# Mutational analysis of a minibinder against NADPH–cytochrome P450 reductase

The target was the FAD-binding FR-type domain of rat NADPH–cytochrome P450 reductase.

Target sequence: KNPFLAAVTANRKLNQGTERHLMHLELDISDSKIRYESGDHVAVYPANDSALVNQIGEILGADLDVIMSLNNLDEESNKKHPFPCPTTYRTALTYYLDITNPPRTNVLYELAQYASEPSEQEHLHKMASSSGEGKELYLSWVVEARRHILAILQDYPSLRPPIDHLCELLPRLQARYYSIASSSKVHPNSVHICAVAVEYEAKSGRVNKGVATSWLRAKEPAGENGGRALVPMFVRKSQFRLP

Starting sequence of the 77-residue minibinder: VKITGNEFIAGLFLLAEEGYVTEEQAVPLIEAFYDRFGVDDDDFDEYDLDNDPEFESIFEKHGLLPLYELLRRFFRR

This is the structural model for those sequences.
Amino acid sequence: KNPFLAAVTANRKLNQGTERHLMHLELDISDSKIRYESGDHVAVYPANDSALVNQIGEILGADLDVIMSLNNLDEESNKKHPFPCPTTYRTALTYYLDITNPPRTNVLYELAQYASEPSEQEHLHKMASSSGEGKELYLSWVVEARRHILAILQDYPSLRPPIDHLCELLPRLQARYYSIASSSKVHPNSVHICAVAVEYEAKSGRVNKGVATSWLRAKEPAGENGGRALVPMFVRKSQFRLP
Amino acid sequence: VKITGNEFIAGLFLLAEEGYVTEEQAVPLIEAFYDRFGVDDDDFDEYDLDNDPEFESIFEKHGLLPLYELLRRFFRR
């Protein structure tokens, strides 16, 4: 519920090559009541890339710094993970909404009404249909091509939904889980996690980045630059492995 | 036993705390793992540590086959 804000005390690249960025982070839990065992997981609450958020606002011509209207948020999303209100569209897109996973077909169906070009509207409706051809198109064009919401708005120039309806349709940004790479016997006041930065070129030629790993990569250790990077987190006990 | 890639990495670092491997030895194994299997942001994909010969081959290629056996024991609990 109320995650602990852990200071990053180390963030170092593990490998020497440039092909991948493997990183080791140390999170200070000394000011918390958190206790952990080897095999437990850390849940972190990442932020979406501000450039991606800004581009969504720009392409839609929306002022993201106004208070959003929340009358008709997806009931399932509200019940499972309501976010603080009132809030701005910027805050919701940055911290509360999933803007990087390819949208599901119900989102495309609802958005199609906002495509003023008939061929674009028809294409969106087809992908959202129950037909075999429609499902194949959705799989290839959206899922396999890794088109997130901004990519879809870019590739359908006439598709311009109101920002409030878009935010009602988007799913909630979920926490990301990392296996703890330290033992509490050796590090009682620190939790270590390792991650590989996710970055790849999609079939469309776009470069996509993983939300949590790119966010973690940017976390600078406290005291090195006079700043203090924080990671909102909690520990989840593990019986087997992550669900 | 099936594990995620993130569990694989964490296991190697826990074994390093116990002195069974150095970080200099572990990092190439991690790179080889991701070269073979790829990576995702949530790291939910599972790999069968016991029954994937490519997994064992990664350790063998690096001269670390005894470490592979230790890792299998670590996760069997």
């Amino acid at each position: 519920k109320n995650p602990f804000l852990a200071a990053v005390t180390a963030n170092r690249k593990l490998n020497q090559g440039t092909e991948r960025h493997l990183m080791h982070l140390e999170l200070d839990i000394s000011d918390s009541k958190i206790r952990y065992e080897s095999g437990d997981h850390v849940a972190v609450y990442p932020a979406n890339d501000s450039a991606l958020v800004n581009q969504i606002g720009e392409i839609l011509g929306a002022d993201l710094d106004v208070i959003m209207s929340l009358n008709n948020l997806d009931e399932e999303s509200n019940k499972k993970h309501p976010f603080p209100c009132p809030t701005t569209y910027r805050t919701a897109l940055t911290y509360y909404l999933d803007i990087t996973n390819p949208p599901r077909t119900n989102v495309l169906y609802e958005l199609a009404q906002y495509a003023s070009e008939p061929s674009e509207q028809e294409h969106l409706h087809k992908m959202a249909s129950s037909s075999g051809e429609g499902k194949e198109l959705y799989l290839s064009w959206v899922v396999e091509a890794r088109r997130h919401i901004l990519a879809i708005l870019q590739d359908y120039p006439s598709l311009r939904p109101p920002i409030d309806h878009l935010c009602e349709l988007l799913p909630r940004l979920q926490a990301r889980y990392y296996s703890i790479a330290s033992s509490s016997k050796v590090h009682p006041n620190s939790v270590h996690i390792c991650a590989v930065a996710v970055e790849y070129e999609a079939k469309s030629g776009r470069v996509n980045k993983g939300v949590a790993t790119s966010w973690l990569r940017a976390k600078e250790p406290a005291g090195e630059n006079g700043g203090r990077a924080l990671v909102p987190m909690f520990v989840r006990k593990s019986q087997f492995r992550l669900p | 036993v099936k594990i995620t890639g993130n569990e694989f990495i964490a296991g190697l670092f826990l074994l390093a705390e116990e002195g069974y491997v150095t970080e200099e030895q572990a990092v190439p194994l991690i790179e080889a793992f991701y070269d073979r299997f790829g990576v995702d942001d949530d790291d939910f994909d599972e790999y069968d540590l016991d029954n994937d010969p490519e997994f064992e081959s990664i350790f063998e290629k690096h001269g670390l086959l005894p470490l592979y056996e230790l890792l299998r024991r670590f996760f069997r609990r």

All structures and effects on binding described here are a model's predictions, presumably reasonable but not measured.

## 1. E7Q+F74Y

E7Q+F74Y was predicted to be helpful and became the working design. In the binder's helix 1, E7 had grazed target H41, S179 and F240, and the uncharged Q7 still brushed H41 and S179. In helix 4, F74 had lacked a stable contact, whereas Y74 rested against target L242. Either the removal of a charge or the new contact could have contributed.

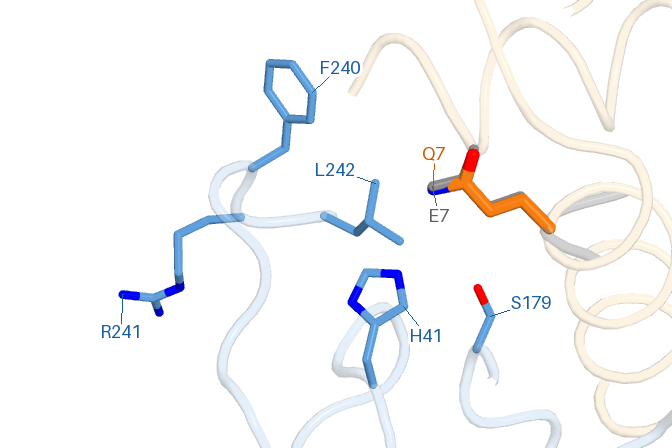
Binder mutation E7Q near target H41, S179 and F240, with the old side chain in gray, the new one in orange and target residues in blue. Each close-up shows one of several predicted models, with close polar atoms joined by dashes; the discussion ignores those that don't recur across predictions.

## 2. E23G+V39Y

E23G+V39Y was predicted to be severely damaging and was discarded. Binder E23, in helix 2, had formed a salt bridge with target R12, and binder loop residue V39 had lain against target V196. The mutant could not be placed reliably on the target, leaving its contacts uncertain. Glycine removes the charge and tends to weaken helices, while tyrosine may have been too bulky, but neither mutation was tested alone.

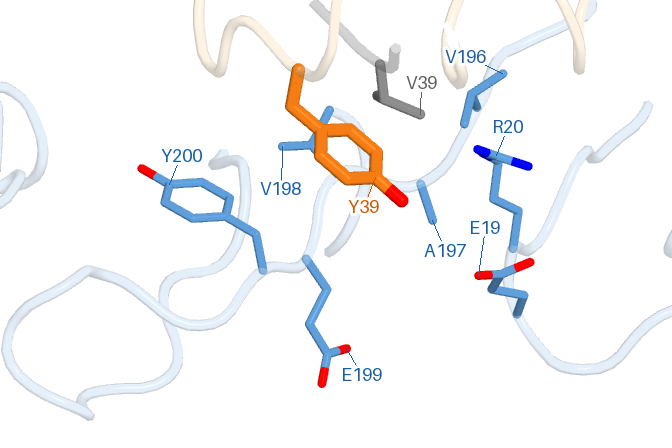
Binder mutation V39Y with target R20, V196 and V198.

## 3. I9M

I9M was predicted to stabilize the complex and was retained. In helix 1, binder I9 had touched target C194, and M9 reached both C194 and A195. The longer, flexible side chain probably fitted more closely along this target strand.

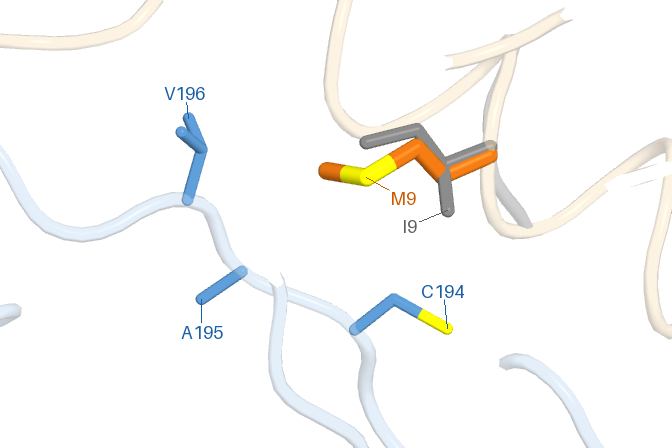
Binder mutation I9M beside target C194, A195 and V196.

## 4. L14Y+E17L

The helix 1 mutant L14Y+E17L was computed to be highly unfavorable and was rejected. Binder L14 had nestled against target S38 and A181–S183. Y14 kept S38 but otherwise turned to target L242 and P243, hydrogen bonding to the latter's backbone. Binder E17 had hydrogen bonded to the side chain and backbone of target S183 and touched V186, whereas L17 merely lay against S182 and S183. New contacts from binder D42 and F44 apparently could not offset the disruption at this target loop.

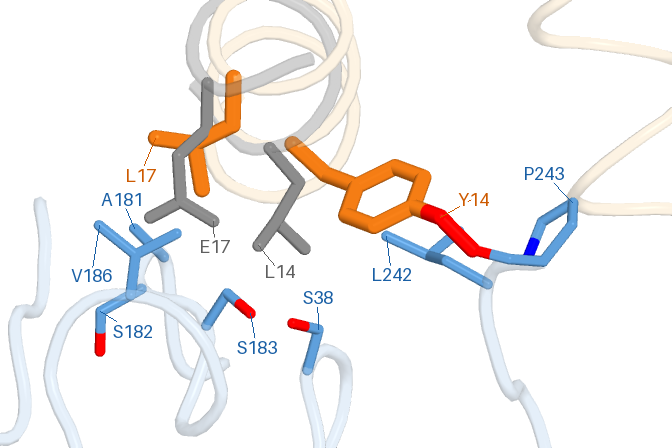
Binder mutations L14Y+E17L with target S38, S183, V186, L242 and P243.

## 5. L14Y+Y34L

L14Y+Y34L was expected to reduce affinity greatly and was not kept. Binder Y14 retained contact with target S38 and S183, lost S182, and met A181 through a hydrogen bond between backbones. In helix 2, binder Y34 had covered target R20, L22 and V196, while L34 lost L22 and a backbone hydrogen bond to R20. Binder M9 also moved from target C194 and A195 to V196, suggesting a wider shift of the interface.

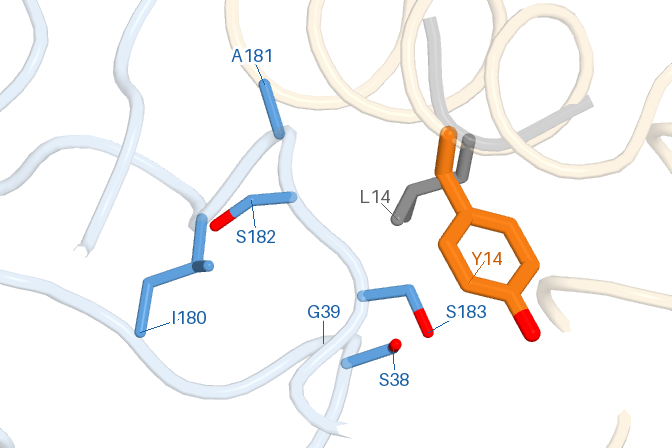
Binder mutation L14Y with target S38, A181, S182 and S183.

## 6. L14Y

Alone, L14Y was predicted to be harmful, so leucine stayed. Binder Y14 again lost target S182 and formed the backbone hydrogen bond with A181, this time also reaching L242. Nearby, binder E17 lost its contact with target V186 and its hydrogen bond to the S183 side chain, which bonded to binder E18 instead. The larger ring probably unseated E17. The penalty was smaller than in either double mutant, suggesting that E17L and Y34L had each added harm alongside Y14.

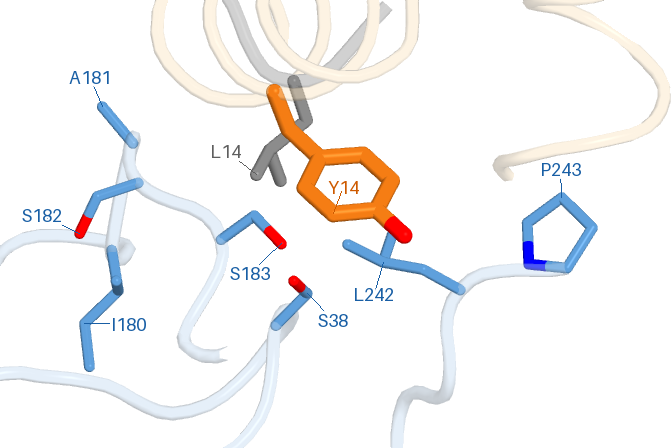
Binder mutation L14Y with target S38, A181, S183 and L242.

## 7. F44R+E46L

F44R+E46L was predicted to be slightly advantageous, and both mutations were carried forward. Neither of these binder loop positions touched the target consistently, before or after. The pair made the binder less negative, but the contacts did not explain the small gain.

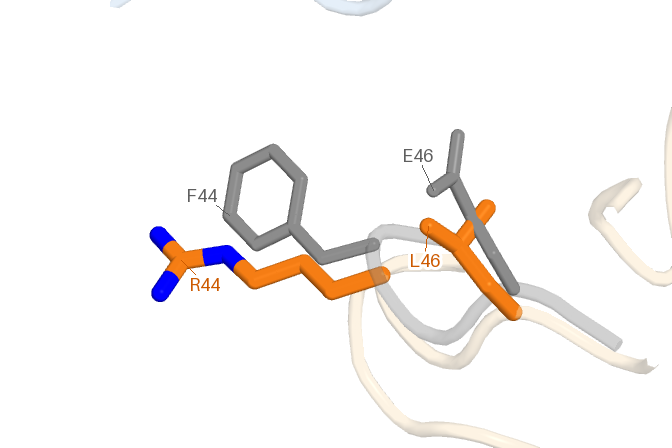
Binder mutations F44R+E46L, with no target residue close enough to be drawn.

## 8. N6L

N6L was predicted to be harmless but no improvement, and was not adopted. Binder N6, in helix 1, had leaned on target Y178 and hydrogen bonded to the backbone of S179 and C194. L6 kept only the Y178 contact. The hydrogen bonds were perhaps dispensable, or their loss was offset elsewhere, as binder F75 now met target F240 and L242.

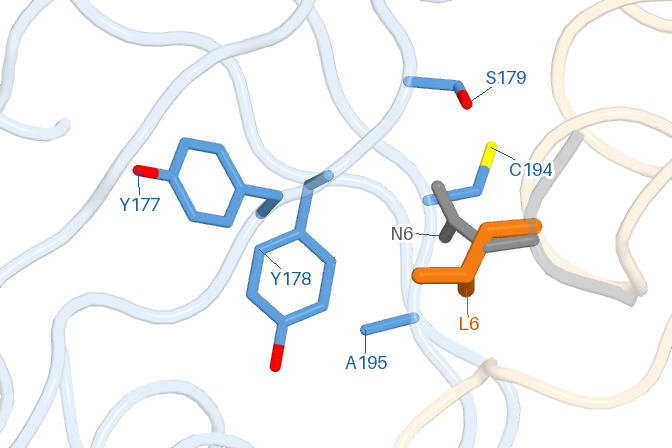
Binder mutation N6L with target Y178, S179 and C194.

## 9. E60R

E60R was computed to be neutral, leaving the working design unchanged. Neither glutamate nor arginine at this position in the binder's helix 3 made a lasting target contact, which probably explained why reversing the charge mattered little.

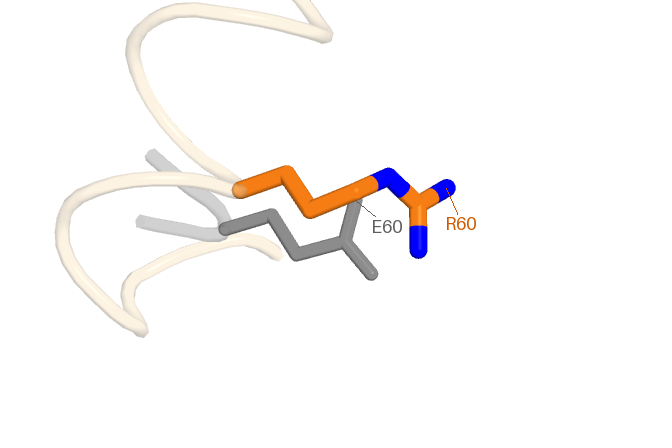
Binder mutation E60R, with no target residue near enough to appear.

## 10. N6W+D35K

N6W+D35K was predicted to destabilize the complex and was dropped. Binder W6 kept target Y178 and reached A195 and T213, but lost the asparagine's hydrogen bonds. In helix 2, binder D35 had formed a salt bridge with target R20 despite the nearby negative charge of target E19, whereas K35 only skimmed R20. Since N6L had shed the same hydrogen bonds without penalty, the lost salt bridge or the bulk of tryptophan seemed likelier causes.

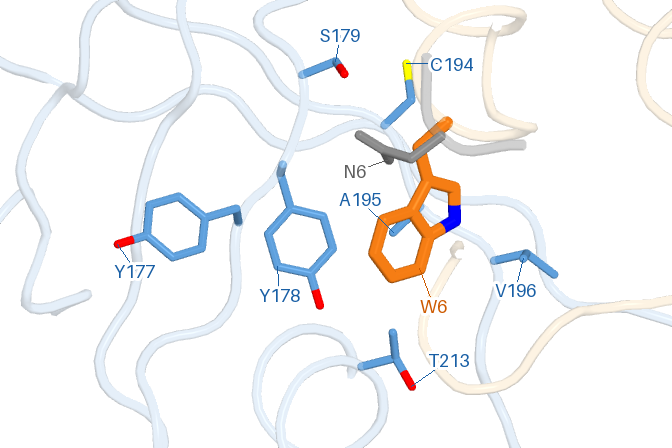
Binder mutation N6W with target Y178, A195 and T213.

## 11. F13M+Y34L

F13M+Y34L was predicted to be tolerated without benefit and was not retained. In helix 1, binder F13 had contacted target L14, H24 and C194, of which M13 lost H24. Binder L34 again gave up target L22 while keeping R20 and V196. New contacts, including binder E23 with target L14, may have compensated. Comparison with mutant 5 suggested that the cost of Y34L depended on its context.

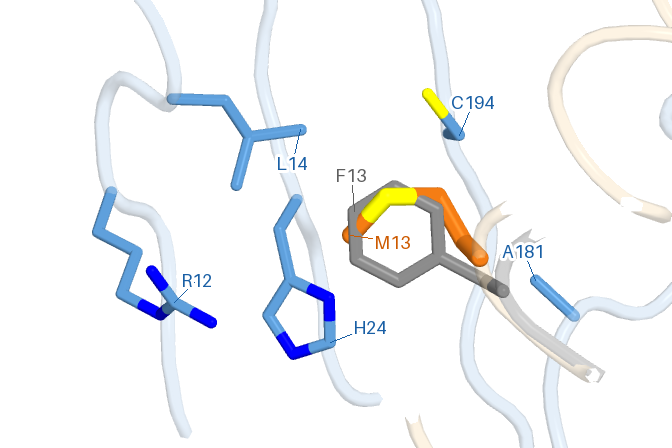
Binder mutation F13M with target L14, H24 and C194.

## 12. E17H

E17H was expected to reduce affinity sharply and was rejected. Binder E17 had sat against target S182, S183 and V186, hydrogen bonding to S183 and H187. H17 exchanged all of this for a hydrogen bond to the backbone of target A181. Binder N6 also lost its hydrogen bonds, and binder F13 lost target H24. Histidine apparently could not reproduce the carboxylate's network, and the disturbance seemed to spread along helix 1.

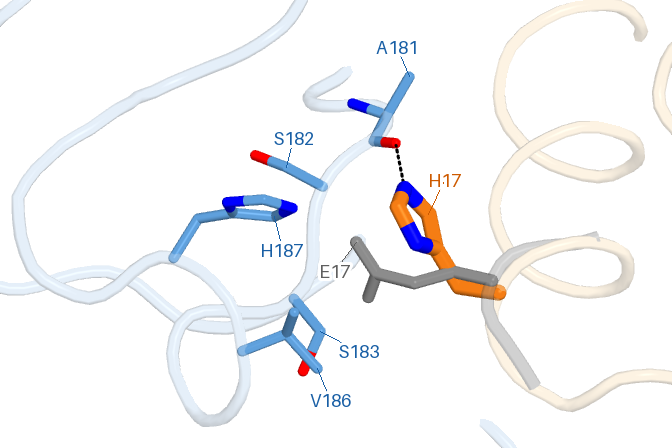
Binder mutation E17H with target A181, S183 and H187.

## 13. E17I

E17I was computed to be unfavorable, though less so than E17H, and glutamate was kept. Binder I17 touched only target S182, losing V186 and the hydrogen bonds to S183 and H187. Histidine, isoleucine and, in a double mutant, leucine had all fared worse here, implying that this loop favored glutamate's reach and ability to accept hydrogen bonds.

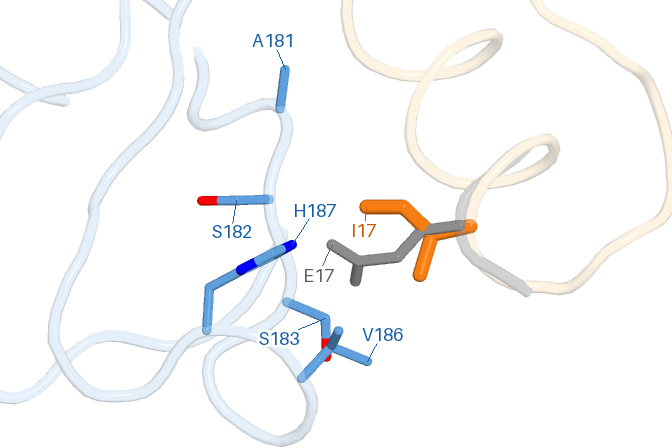
Binder mutation E17I with target S182, S183, V186 and H187.

## 14. V27I+I30A

The helix 2 mutant V27I+I30A was predicted to be damaging and was set aside. Binder I27 preserved the valine's contacts with target L14 and N15, but binder A30 scarcely reached target L22, against which I30 had rested. Binder E17 also lost target V186 and a hydrogen bond to S183. Reduced hydrophobic contact at position 30 was a plausible cause, although the mutations were not separated.

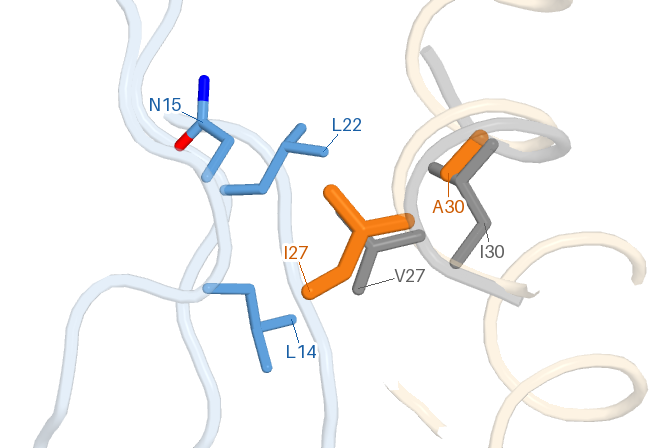
Binder mutations V27I+I30A with target L14, N15 and L22.

## Final design and interface preferences

The best design was mutant 7, which carried E7Q+I9M+F44R+E46L+F74Y. It was computed to be far more favorable than the starting design, with a confidently predicted interface.

Final sequence: VKITGNQFMAGLFLLAEEGYVTEEQAVPLIEAFYDRFGVDDDDRDLYDLDNDPEFESIFEKHGLLPLYELLRRYFRR

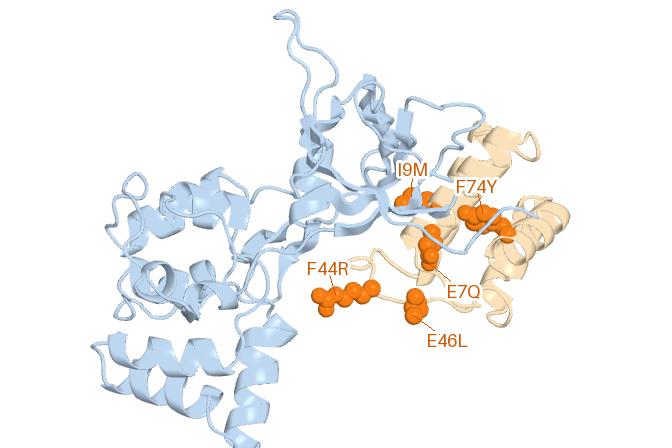
The final complex, with the target in pale blue, the binder in pale orange and side chains that differ from the start as orange spheres.

On the binder's helix 1, the predictions favored methionine at position 9 against target C194 and A195, leucine at 14 beside target S38 and A181, and glutamate at 17 to hydrogen bond with target S183 and H187. Single mutations supported each of these preferences. Binder position 6 accepted asparagine or leucine against target Y178, and methionine at 13 was tolerated together with leucine at 34.

On helix 2 and the following loop, evidence came only from paired mutations. The favored design placed acidic side chains at binder positions 23 and 35, opposite target R12 and R20, and hydrophobic ones at 30, 34 and 39 across target L22 and V196. Binder D41 and D42 formed further salt bridges with target R146 and R176, respectively, but were never varied.

The predictions argued most clearly against replacing binder E17 or placing tyrosine at binder position 14. More tentatively, they disfavored removing the acidic partners of target arginines, shrinking binder position 30, and introducing large aromatic side chains at binder positions 6 or 39.